The target was a TonB C-terminal domain-containing protein from Polaribacter, possibly one domain of it: MKKLSIVLVISLMTVFSSFANNNDDKVKEEVNNKLRNKIENLLGDYQNILDNSEEKTSVKFLINRKGEIIVLSVNTNKQNIANYIKTKLNYKRTAIKNVKFLKAYTLPIKFVKE

The starting binder was an antibody Fv: VH: QVQLVQSGAEVKKPGSSVKVSCRASGGTSSNLDVSWVRQAPGQGLEWMGGISSSLDITHYAQKFQGRVTITADASTSTAYMELSSLRSEDTAVYYCARREDDSGPGDSFPWDELDYWGQGTLVTVSS VL: AIRMTQSPSSVSASVGDRVTITCRASQSIRILLAWYQQKPGKAPKLLIYSASALQSGVPSRFSGSGSGTDFTLTISSLQPEDFATYYCQQYYFGPPTFGPGTKVDIK

Structure prediction before any mutation:
């Protein structure tokens, strides 16, 4: 079984500046987690594109008003890595309620060899 | 609502350095991601560089490479921009700015669209 | 770096006028363009992101359009508080770059 390890440089320092319960913040966090999970699943098994080491990159994307992932750029000079990410993500429907449209995000991606 | 509060105006001599601070408050995110943008008198806006503590990235505009250092101290929610070897052409208002941190499926880069701006710090370089 | 130009450099207009400002990029930036308003002595304020998305709290008389290399900002009915300098900014590739600004003055 090959381990898929896609994510991760979110260094969250937890600063609690508000003690009020905020339903909008809970909805936003849930949507973001669902979208992150969707992207991870779409990227799938990437081992064949790795030469002999891990690859660190990032993808800039937004969700269009149809709910589709639009890949805007991939931060790598390796064309095969960029094409893999574009092929797996571009125009894929998220089917996630309450997603924020037209806001661009940059998702760090770490492809781990093994 | 996030507020960005910068250190006060400074008068500097050529050849010296200046370090401008930018303190973030009022937000719910612990991420300290900011861009630094300057504006010389009567001129437009010029991006200098930015830091994303969540992505562990610091990036500088080529024009300032080697003279600018951008850092962040998450424990005090404060970012810093230090510009060395000052010239009279460095006289400008220096802004820190950041995108709203939506905690999206990835992080927003601080050099994307800039929702929040500090009040600006006038740095005057004169002999 | 991607060069941004703006047209006109200045415009004189009256309250109630429709004002249109153009921004051009030296290469395609898809829709990753922001518009800012800046009043003298103040920090810029974000109006529009992703070419056409209105920032929260910005009056609906502001609108943006365009994709690729050509973009417009439109103020449908100019108000006294809209006299300011307007900047576009690309954030598609490389270091973000600003246009030179368009000053909107009272006629």
């Amino acid at each position: 079984m090959k381990k898929l390890s896609i994510v991760l440089v979110i260094s969250l320092m937890t600063v609690f500046s508000s003690f009020a319960n905020n339903n909008d913040d809970k909805v936003k966090e849930e949507v973001n987690n669902k979208l992150r999970n969707k992207i991870e699943n779409l990227l799938g098994d990437y081992q064949n594109i790795l030469d002999n080491s891990e690859e660190k990159t990032s993808v800039k994307f937004l969700i269009n008003r149809k709910g589709e992932i639009i890949v805007l750029s991939v931060n790598t000079n390796k064309q095969n890595i960029a094409n893999y990410i574009k092929t797996k993500l571009n125009y894929k429907r998220t089917a996630i309620k309450n997603v924020k449209f037209l806001k661009a995000y940059t998702l760090p991606i770490k492809f781990v060899k093994e | 609502q996030v507020q960005l509060v910068q250190s006060g105006a400074e008068v500097k001599k050529p050849g010296s350095s200046v370090k401008v601070s930018c303190r973030a408050s009022g937000g719910t995110s612990s991420n300290l991601d900011v861009s630094w943008v300057r504006q010389a008198p009567g001129q437009g806006l010029e991006w200098m560089g930015g830091i994303s503590s969540s992505l562990d990235i610091t990036h500088y505009a080529q024009k300032f490479q080697g003279r600018v250092t951008i850092t962040a101290d998450a424990s005090t929610s404060t970012a810093y921009m230090e510009l060395s070897s000052l010239r009279s052409e460095d006289t400008a208002v220096y802004y820190c700015a950041r995108r709203e941190d939506d905690s999206g499926p990835g992080d927003s880069f601080p050099w994307d669209e800039l929702d929040y701006w500090g009040q600006g710090t006038l740095v005057t370089v004169s002999s | 770096a991607i060069r941004m130009t703006q047209s006109p450099s200045s415009v004189s207009a009256s309250v109630g006028d429709r004002v249109t400002i153009t921004c051009r990029a030296s290469q395609s930036i898809r829709i990753l363009l922001a518009w800012y308003q800046q009043k003298p002595g103040k920090a810029p304020k974000l109006l529009i992101y992703s070419a056409s998305a209105l920032q929260s709290g910005v009056p609906s008389r502001f609108s943006g359009s365009g994709s690729g290399t050509d973009f417009t900002l439109t103020i449908s009915s100019l108000q006294p508080e809209d006299f300011a300098t307007y900047y576009c900014q690309q954030y598609y590739f490389g270091p973000p770059t600003f246009g030179p600004g368009t000053k909107v003055d009272i006629k």

Binder residues are marked HC (heavy chain) or LC (light chain), unmarked residues belong to the target, and numbering is sequential along each chain. The HC CDR-H3 loop lay against the strand containing Thr106 and reached a largely hydrophobic patch formed by Leu35, Arg36, Phe61 and Tyr105. Its acidic residues paired with Lys28, Lys60, Lys100 and Lys103, while the LC contacted Leu62, Leu72 and Leu102. All complexes were modeled, and all binding outcomes were predicted rather than measured.

The first mutant changed HC leucine 55 to phenylalanine and LC serine 50 to leucine. The original leucine rested on Pro108, and the serine hydrogen-bonded to the Leu102 backbone. With both mutations in place, the binder was predicted to underperform the parent sequence. No reliable pose emerged to show why.

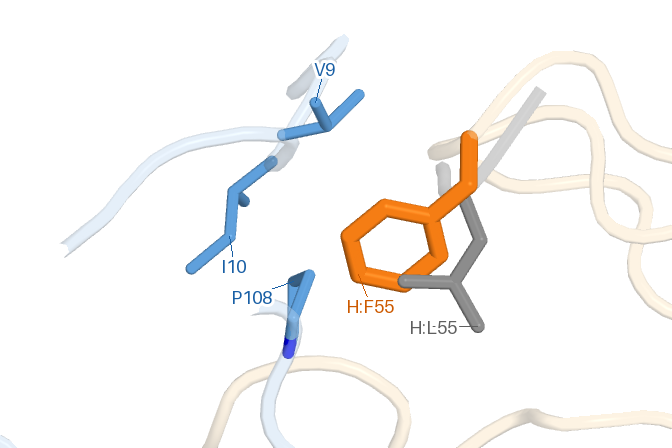
HC leucine 55 to phenylalanine is overlaid on the parent pose near Pro108, with the old side chain gray, the new one orange and target residues blue. In every panel, a dashed line is a polar contact in that particular model; the text follows the consensus of the predictions, so the two can differ.

HC arginine 99 to asparagine was paired with LC tyrosine 92 to phenylalanine. The arginine bonded to the Ala104 backbone but lay against the like-charged Lys103, and the tyrosine grazed Lys60 and Leu72. Predicted affinity improved, and this mutant became the parent sequence. In a shifted pose, HC Asn99 hydrogen-bonded to Lys103 and LC Phe92 engaged Ser73. Relief of charge repulsion plausibly helped, although neither mutation was tested alone.

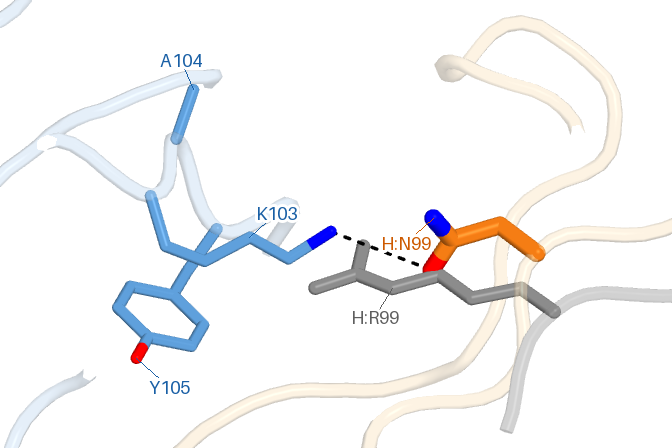
HC arginine 99 to asparagine is shown with Lys103 and Ala104.

Next came HC aspartate 107 to tyrosine and LC arginine 30 to lysine. The aspartate now only brushed Thr106, while the arginine bonded to the backbones of Val71 and Leu72. Introducing the pair gave tighter predicted binding, and both were carried forward. HC Tyr107 paired its backbone with Thr106 and covered Thr106 and Pro108, whereas LC Lys30 scarcely reached Leu72. HC Gly104 and HC Pro105 regained backbone bonds to Arg36, suggesting a better-seated loop.

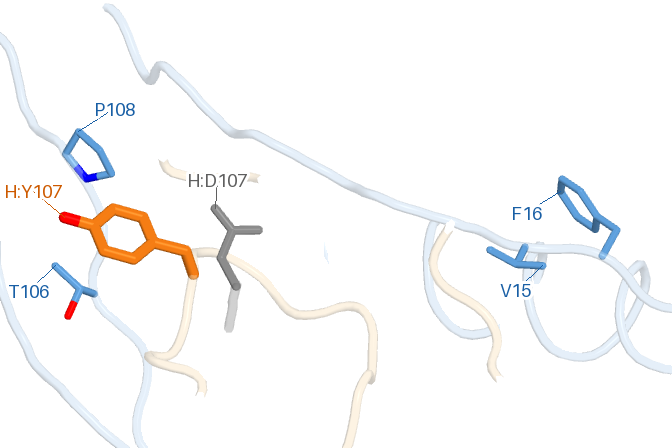
HC aspartate 107 to tyrosine is shown with Thr106 and Pro108.

HC tyrosine 107 to phenylalanine and LC lysine 30 to arginine revisited those contacts with Thr106, Pro108 and Leu72. With these in place, the binder was predicted to roughly match the parent sequence, which was retained. HC Phe107 moved into the hydrophobic patch and LC Arg30 recovered its bonds, but the loop lost its backbone bonds to Arg36. Gains and losses may have canceled.

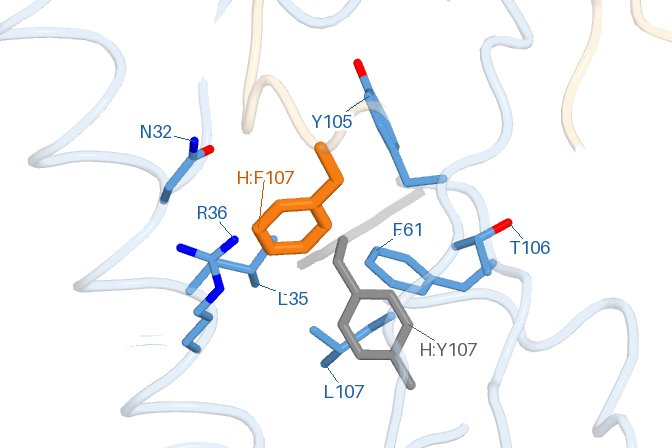
HC tyrosine 107 to phenylalanine is shown in the new pose with Leu35, Phe61 and Tyr105.

HC glycine 104 to asparagine altered a residue whose backbone bonded to Asn32 and Arg36. Computed affinity declined sharply. The asparagine lay against Asn32 without those bonds, and HC Pro105 lost its own bond to Arg36. Glycine probably allowed a backbone shape that a side chain disfavored.

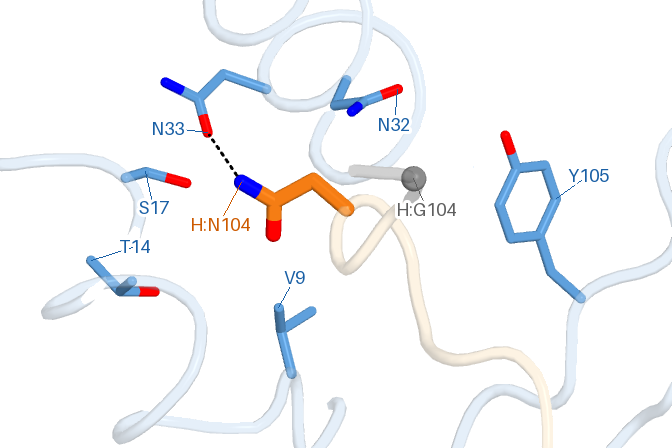
HC glycine 104 to asparagine is shown with Asn32 and Asn33.

HC tyrosine 107 to phenylalanine was then made alone, removing the hydroxyl from the ring over Thr106 and Pro108. The prediction was looser binding. Although the pose shifted, phenylalanine kept those contacts and added Ser11, so the contacts did not explain the decline.

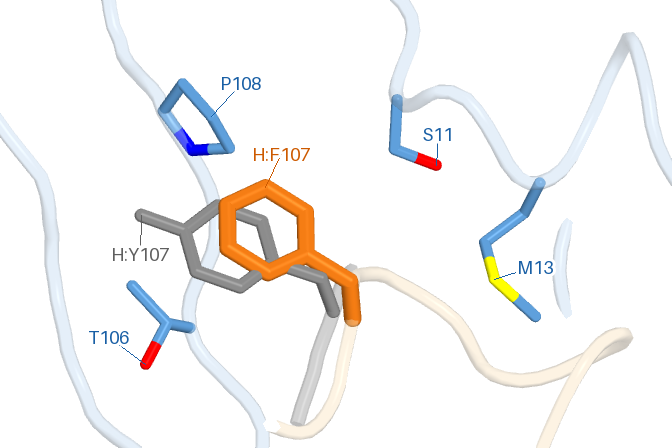
HC tyrosine 107 to phenylalanine is shown with Ser11, Thr106 and Pro108.

HC glycine 104 to valine was combined with HC proline 105 to isoleucine. Both original backbones bonded to Arg36, and the proline sat on Leu35, Phe61 and Tyr105. This binder was expected to underperform the parent sequence. Isoleucine still reached the patch, but valine made little contact and HC Tyr107 left Thr106 and Pro108. Two β-branched residues may have distorted the loop.

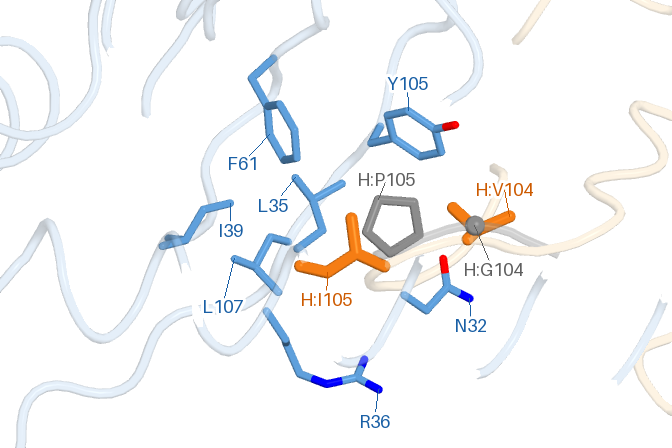
HC glycine 104 to valine and HC proline 105 to isoleucine are shown with Asn32, Leu35 and Tyr105.

HC serine 108 to asparagine accompanied LC phenylalanine 92 to tryptophan. The serine skimmed Lys103 and Ala104, and the phenylalanine rested on Leu72. For this mutant, predicted affinity declined. Asparagine bonded to the Ala104 backbone and tryptophan stayed on Leu72, leaving no evident cause.

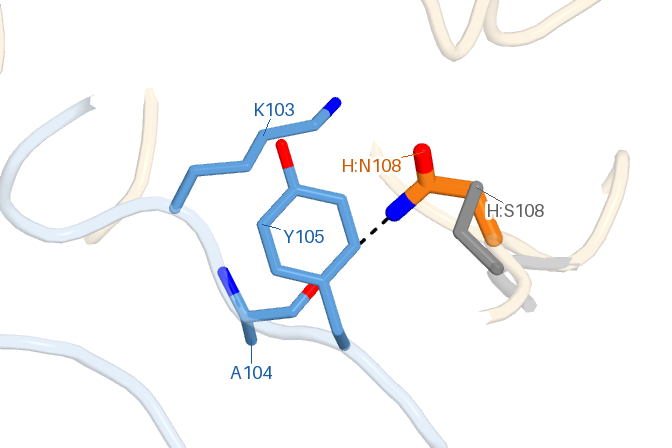
HC serine 108 to asparagine is shown with Lys103 and Ala104.

HC tyrosine 107 to histidine and LC tyrosine 49 to valine replaced the ring on Thr106 and Pro108 and a framework ring on Leu102. Together they gave much looser predicted binding. The complex could not be modeled with confidence, so lost aromatic packing remained a conjecture.

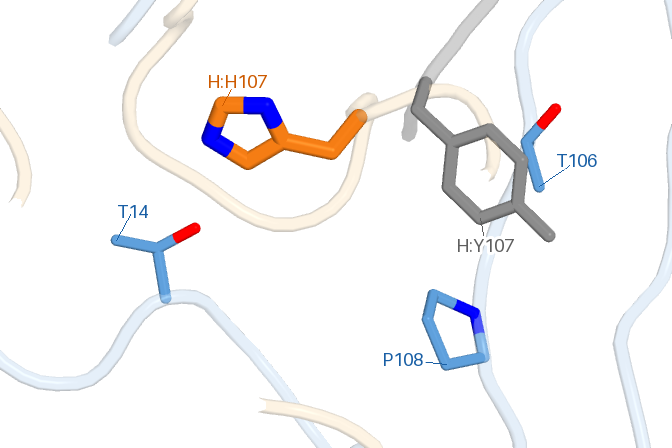
HC tyrosine 107 to histidine is shown with Thr106 and Pro108.

HC proline 105 to glycine and HC tyrosine 107 to isoleucine changed the residues on the hydrophobic patch and on Pro108, respectively. With both in place, the binder was predicted to fall far below the parent sequence. Isoleucine kept the Thr106 backbone bond but turned toward Leu35 and Tyr105, while glycine retained only the Arg36 bond. Losing proline's rigidity and tyrosine's strand packing may both have mattered.

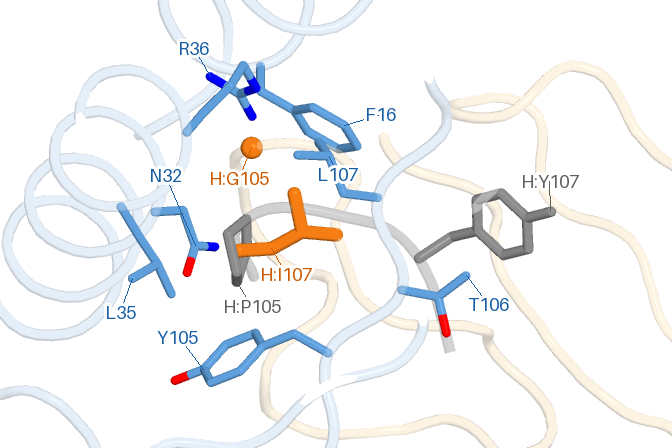
HC proline 105 to glycine and HC tyrosine 107 to isoleucine are shown with Leu35, Arg36 and Thr106.

HC proline 105 to asparagine put a polar residue where the ring had met Leu35, Phe61 and Tyr105. Predicted affinity declined steeply. Asparagine merely brushed Asn32, and HC Gly104 lost its Arg36 bond. An amide was probably a poor substitute for a rigid, nonpolar ring.

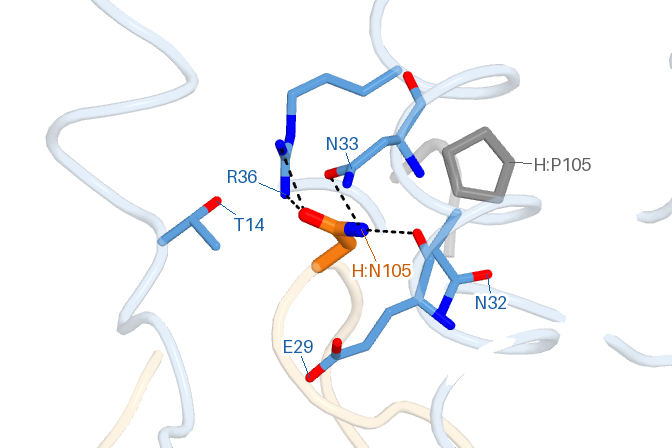
HC proline 105 to asparagine is shown in the new pose with Asn32 and Arg36.

HC proline 105 to glycine was next paired with HC tyrosine 107 to phenylalanine, again altering the patch and strand contacts. The modeled result was looser binding. Phenylalanine took over the patch but gave up Thr106 and Pro108, which suggested that filling one site did not repay vacating the other.

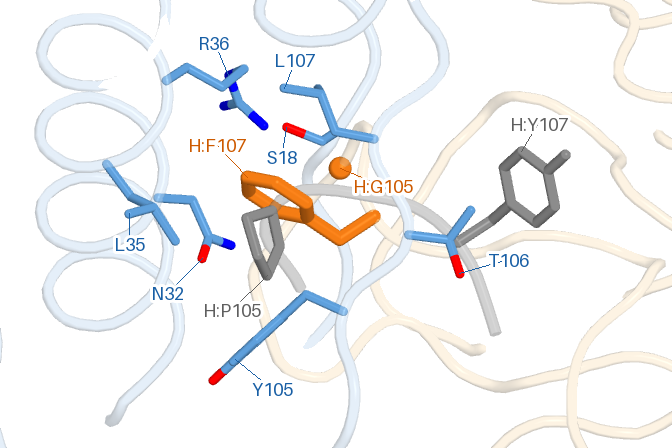
HC proline 105 to glycine and HC tyrosine 107 to phenylalanine are shown with Leu35, Tyr105 and Thr106.

HC glutamate 100 to proline and LC alanine 53 to tyrosine replaced a salt-bridge partner of Lys100 and a small residue on Leu102. The binder was predicted to underperform the parent sequence by a wide margin. Tyrosine added contacts from Lys100 to Lys103, but the salt bridge vanished, as did loop hydrogen bonds to Lys103, Arg36 and Thr106. Either mutation could have displaced the loop.

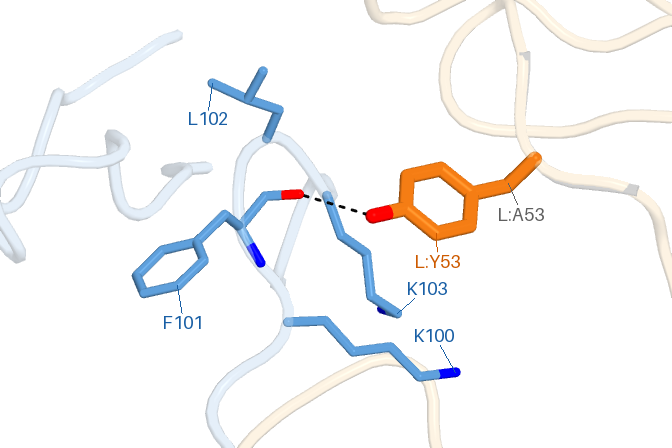
LC alanine 53 to tyrosine is shown in the new pose with Lys100, Leu102 and Lys103.

LC alanine 53 to tyrosine, at the Leu102 contact, was also combined with HC serine 29 to tryptophan, at a CDR-H1 position with no stable target contact. Computed affinity declined greatly, and no dependable pose was found. Crowding at LC position 53 would fit both tyrosine mutants, but neither isolated it.

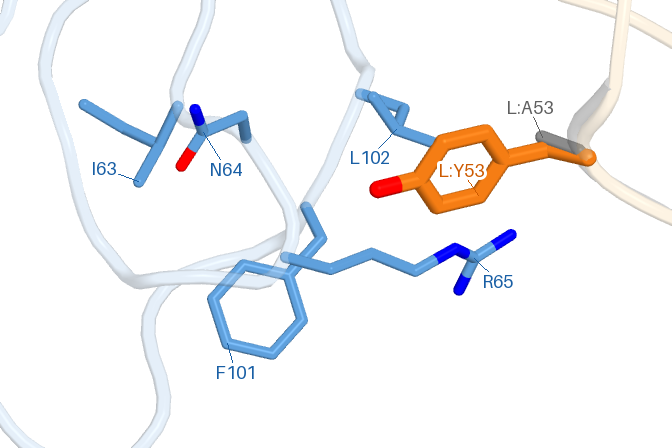
LC alanine 53 to tyrosine is overlaid on the parent pose near Arg65 and Leu102.

HC glycine 106 to tyrosine and HC serine 108 to lysine enlarged two residues that lightly touched the stretch from Lys103 to Leu107. Introducing them gave far looser predicted binding. Tyrosine entered the patch and lysine contacted Ala104 and Tyr105, but the bonds from HC Asn99 to Lys103 and HC Gly104 to Arg36 were lost. The ring's bulk or the added positive charge near Lys103 may have been responsible.

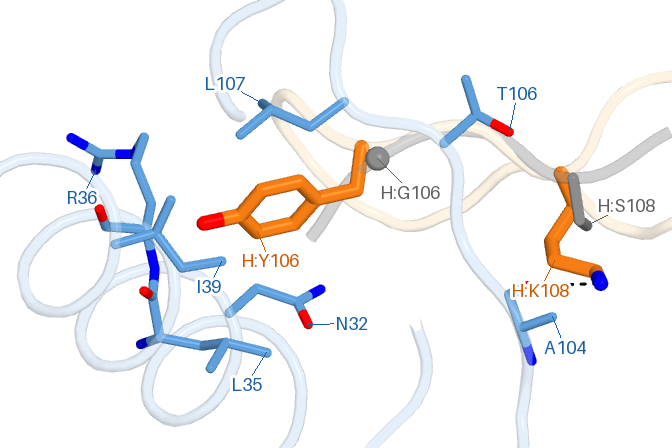
HC glycine 106 to tyrosine and HC serine 108 to lysine are shown with Leu35, Arg36 and Ala104.

HC glutamate 100 to aspartate shortened the side chain that paired with Lys100. With it in place, the binder was predicted to bind about as well as the parent sequence, which was kept. Aspartate made no lasting contact, implying that this salt bridge contributed little.

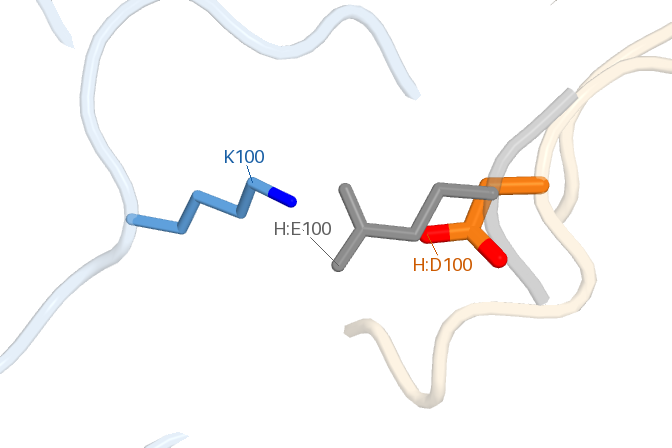
HC glutamate 100 to aspartate is shown with Lys100.

HC glycine 106 to isoleucine added a side chain where the loop had skimmed Tyr105, Thr106 and Leu107. Predicted affinity improved, and the mutation was kept. Isoleucine nestled against Leu35, Arg36, Phe61, Tyr105 and Leu107, and its backbone bonded to Asn32. HC Pro105 left Leu35 and the loop's backbone bonds to Arg36 were lost, but HC Asp101 gained salt bridges to Lys100 and Lys103. The likely advantage was that the patch was filled while HC Tyr107 stayed on the strand.

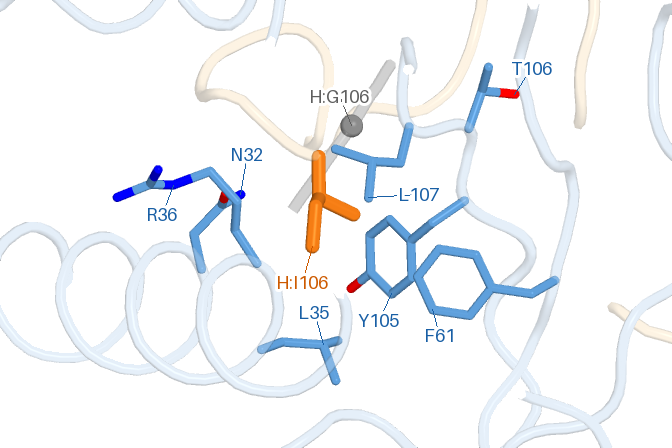
HC glycine 106 to isoleucine is shown with Leu35, Phe61, Tyr105 and Leu107.

This mutant was the best design overall: VH: QVQLVQSGAEVKKPGSSVKVSCRASGGTSSNLDVSWVRQAPGQGLEWMGGISSSLDITHYAQKFQGRVTITADASTSTAYMELSSLRSEDTAVYYCARNEDDSGPIYSFPWDELDYWGQGTLVTVSS VL: AIRMTQSPSSVSASVGDRVTITCRASQSIKILLAWYQQKPGKAPKLLIYSASALQSGVPSRFSGSGSGTDFTLTISSLQPEDFATYYCQQYFFGPPTFGPGTKVDIK

It carried HC Asn99, HC Ile106, HC Tyr107, LC Lys30 and LC Phe92. It was predicted to bind far better than the starting Fv, with moderate confidence in the modeled interface.

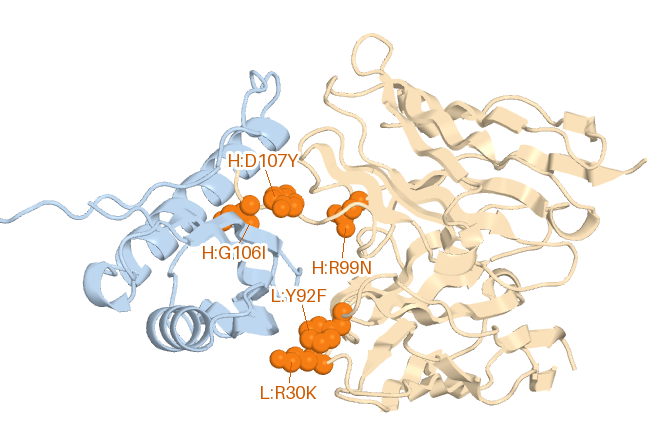
The final complex is shown with the target pale blue, the binder pale orange and the mutated side chains as orange spheres.

For this target, the predictions favored a CDR-H3 that held two neighboring sites at once. An aliphatic side chain at HC 106 filled the patch around Leu35, Phe61 and Tyr105, while tyrosine at HC 107 paired with the Thr106 backbone and covered Pro108. Glycine at HC 104 and proline at HC 105 appeared to shape this loop. The target's lysines suited a neutral polar residue at HC 99 and acidic partners such as HC Asp101, HC Asp112 and HC Glu113, while LC Leu32 and LC Phe92 supplied nonpolar contact with Leu72.

The predictions disfavored replacing that glycine or proline, and pulling HC 107 off the strand never brought a gain. On the weaker evidence of paired mutations, they also disfavored positive charge near Lys103 and bulky residues at LC 50 and LC 53, beside Leu102.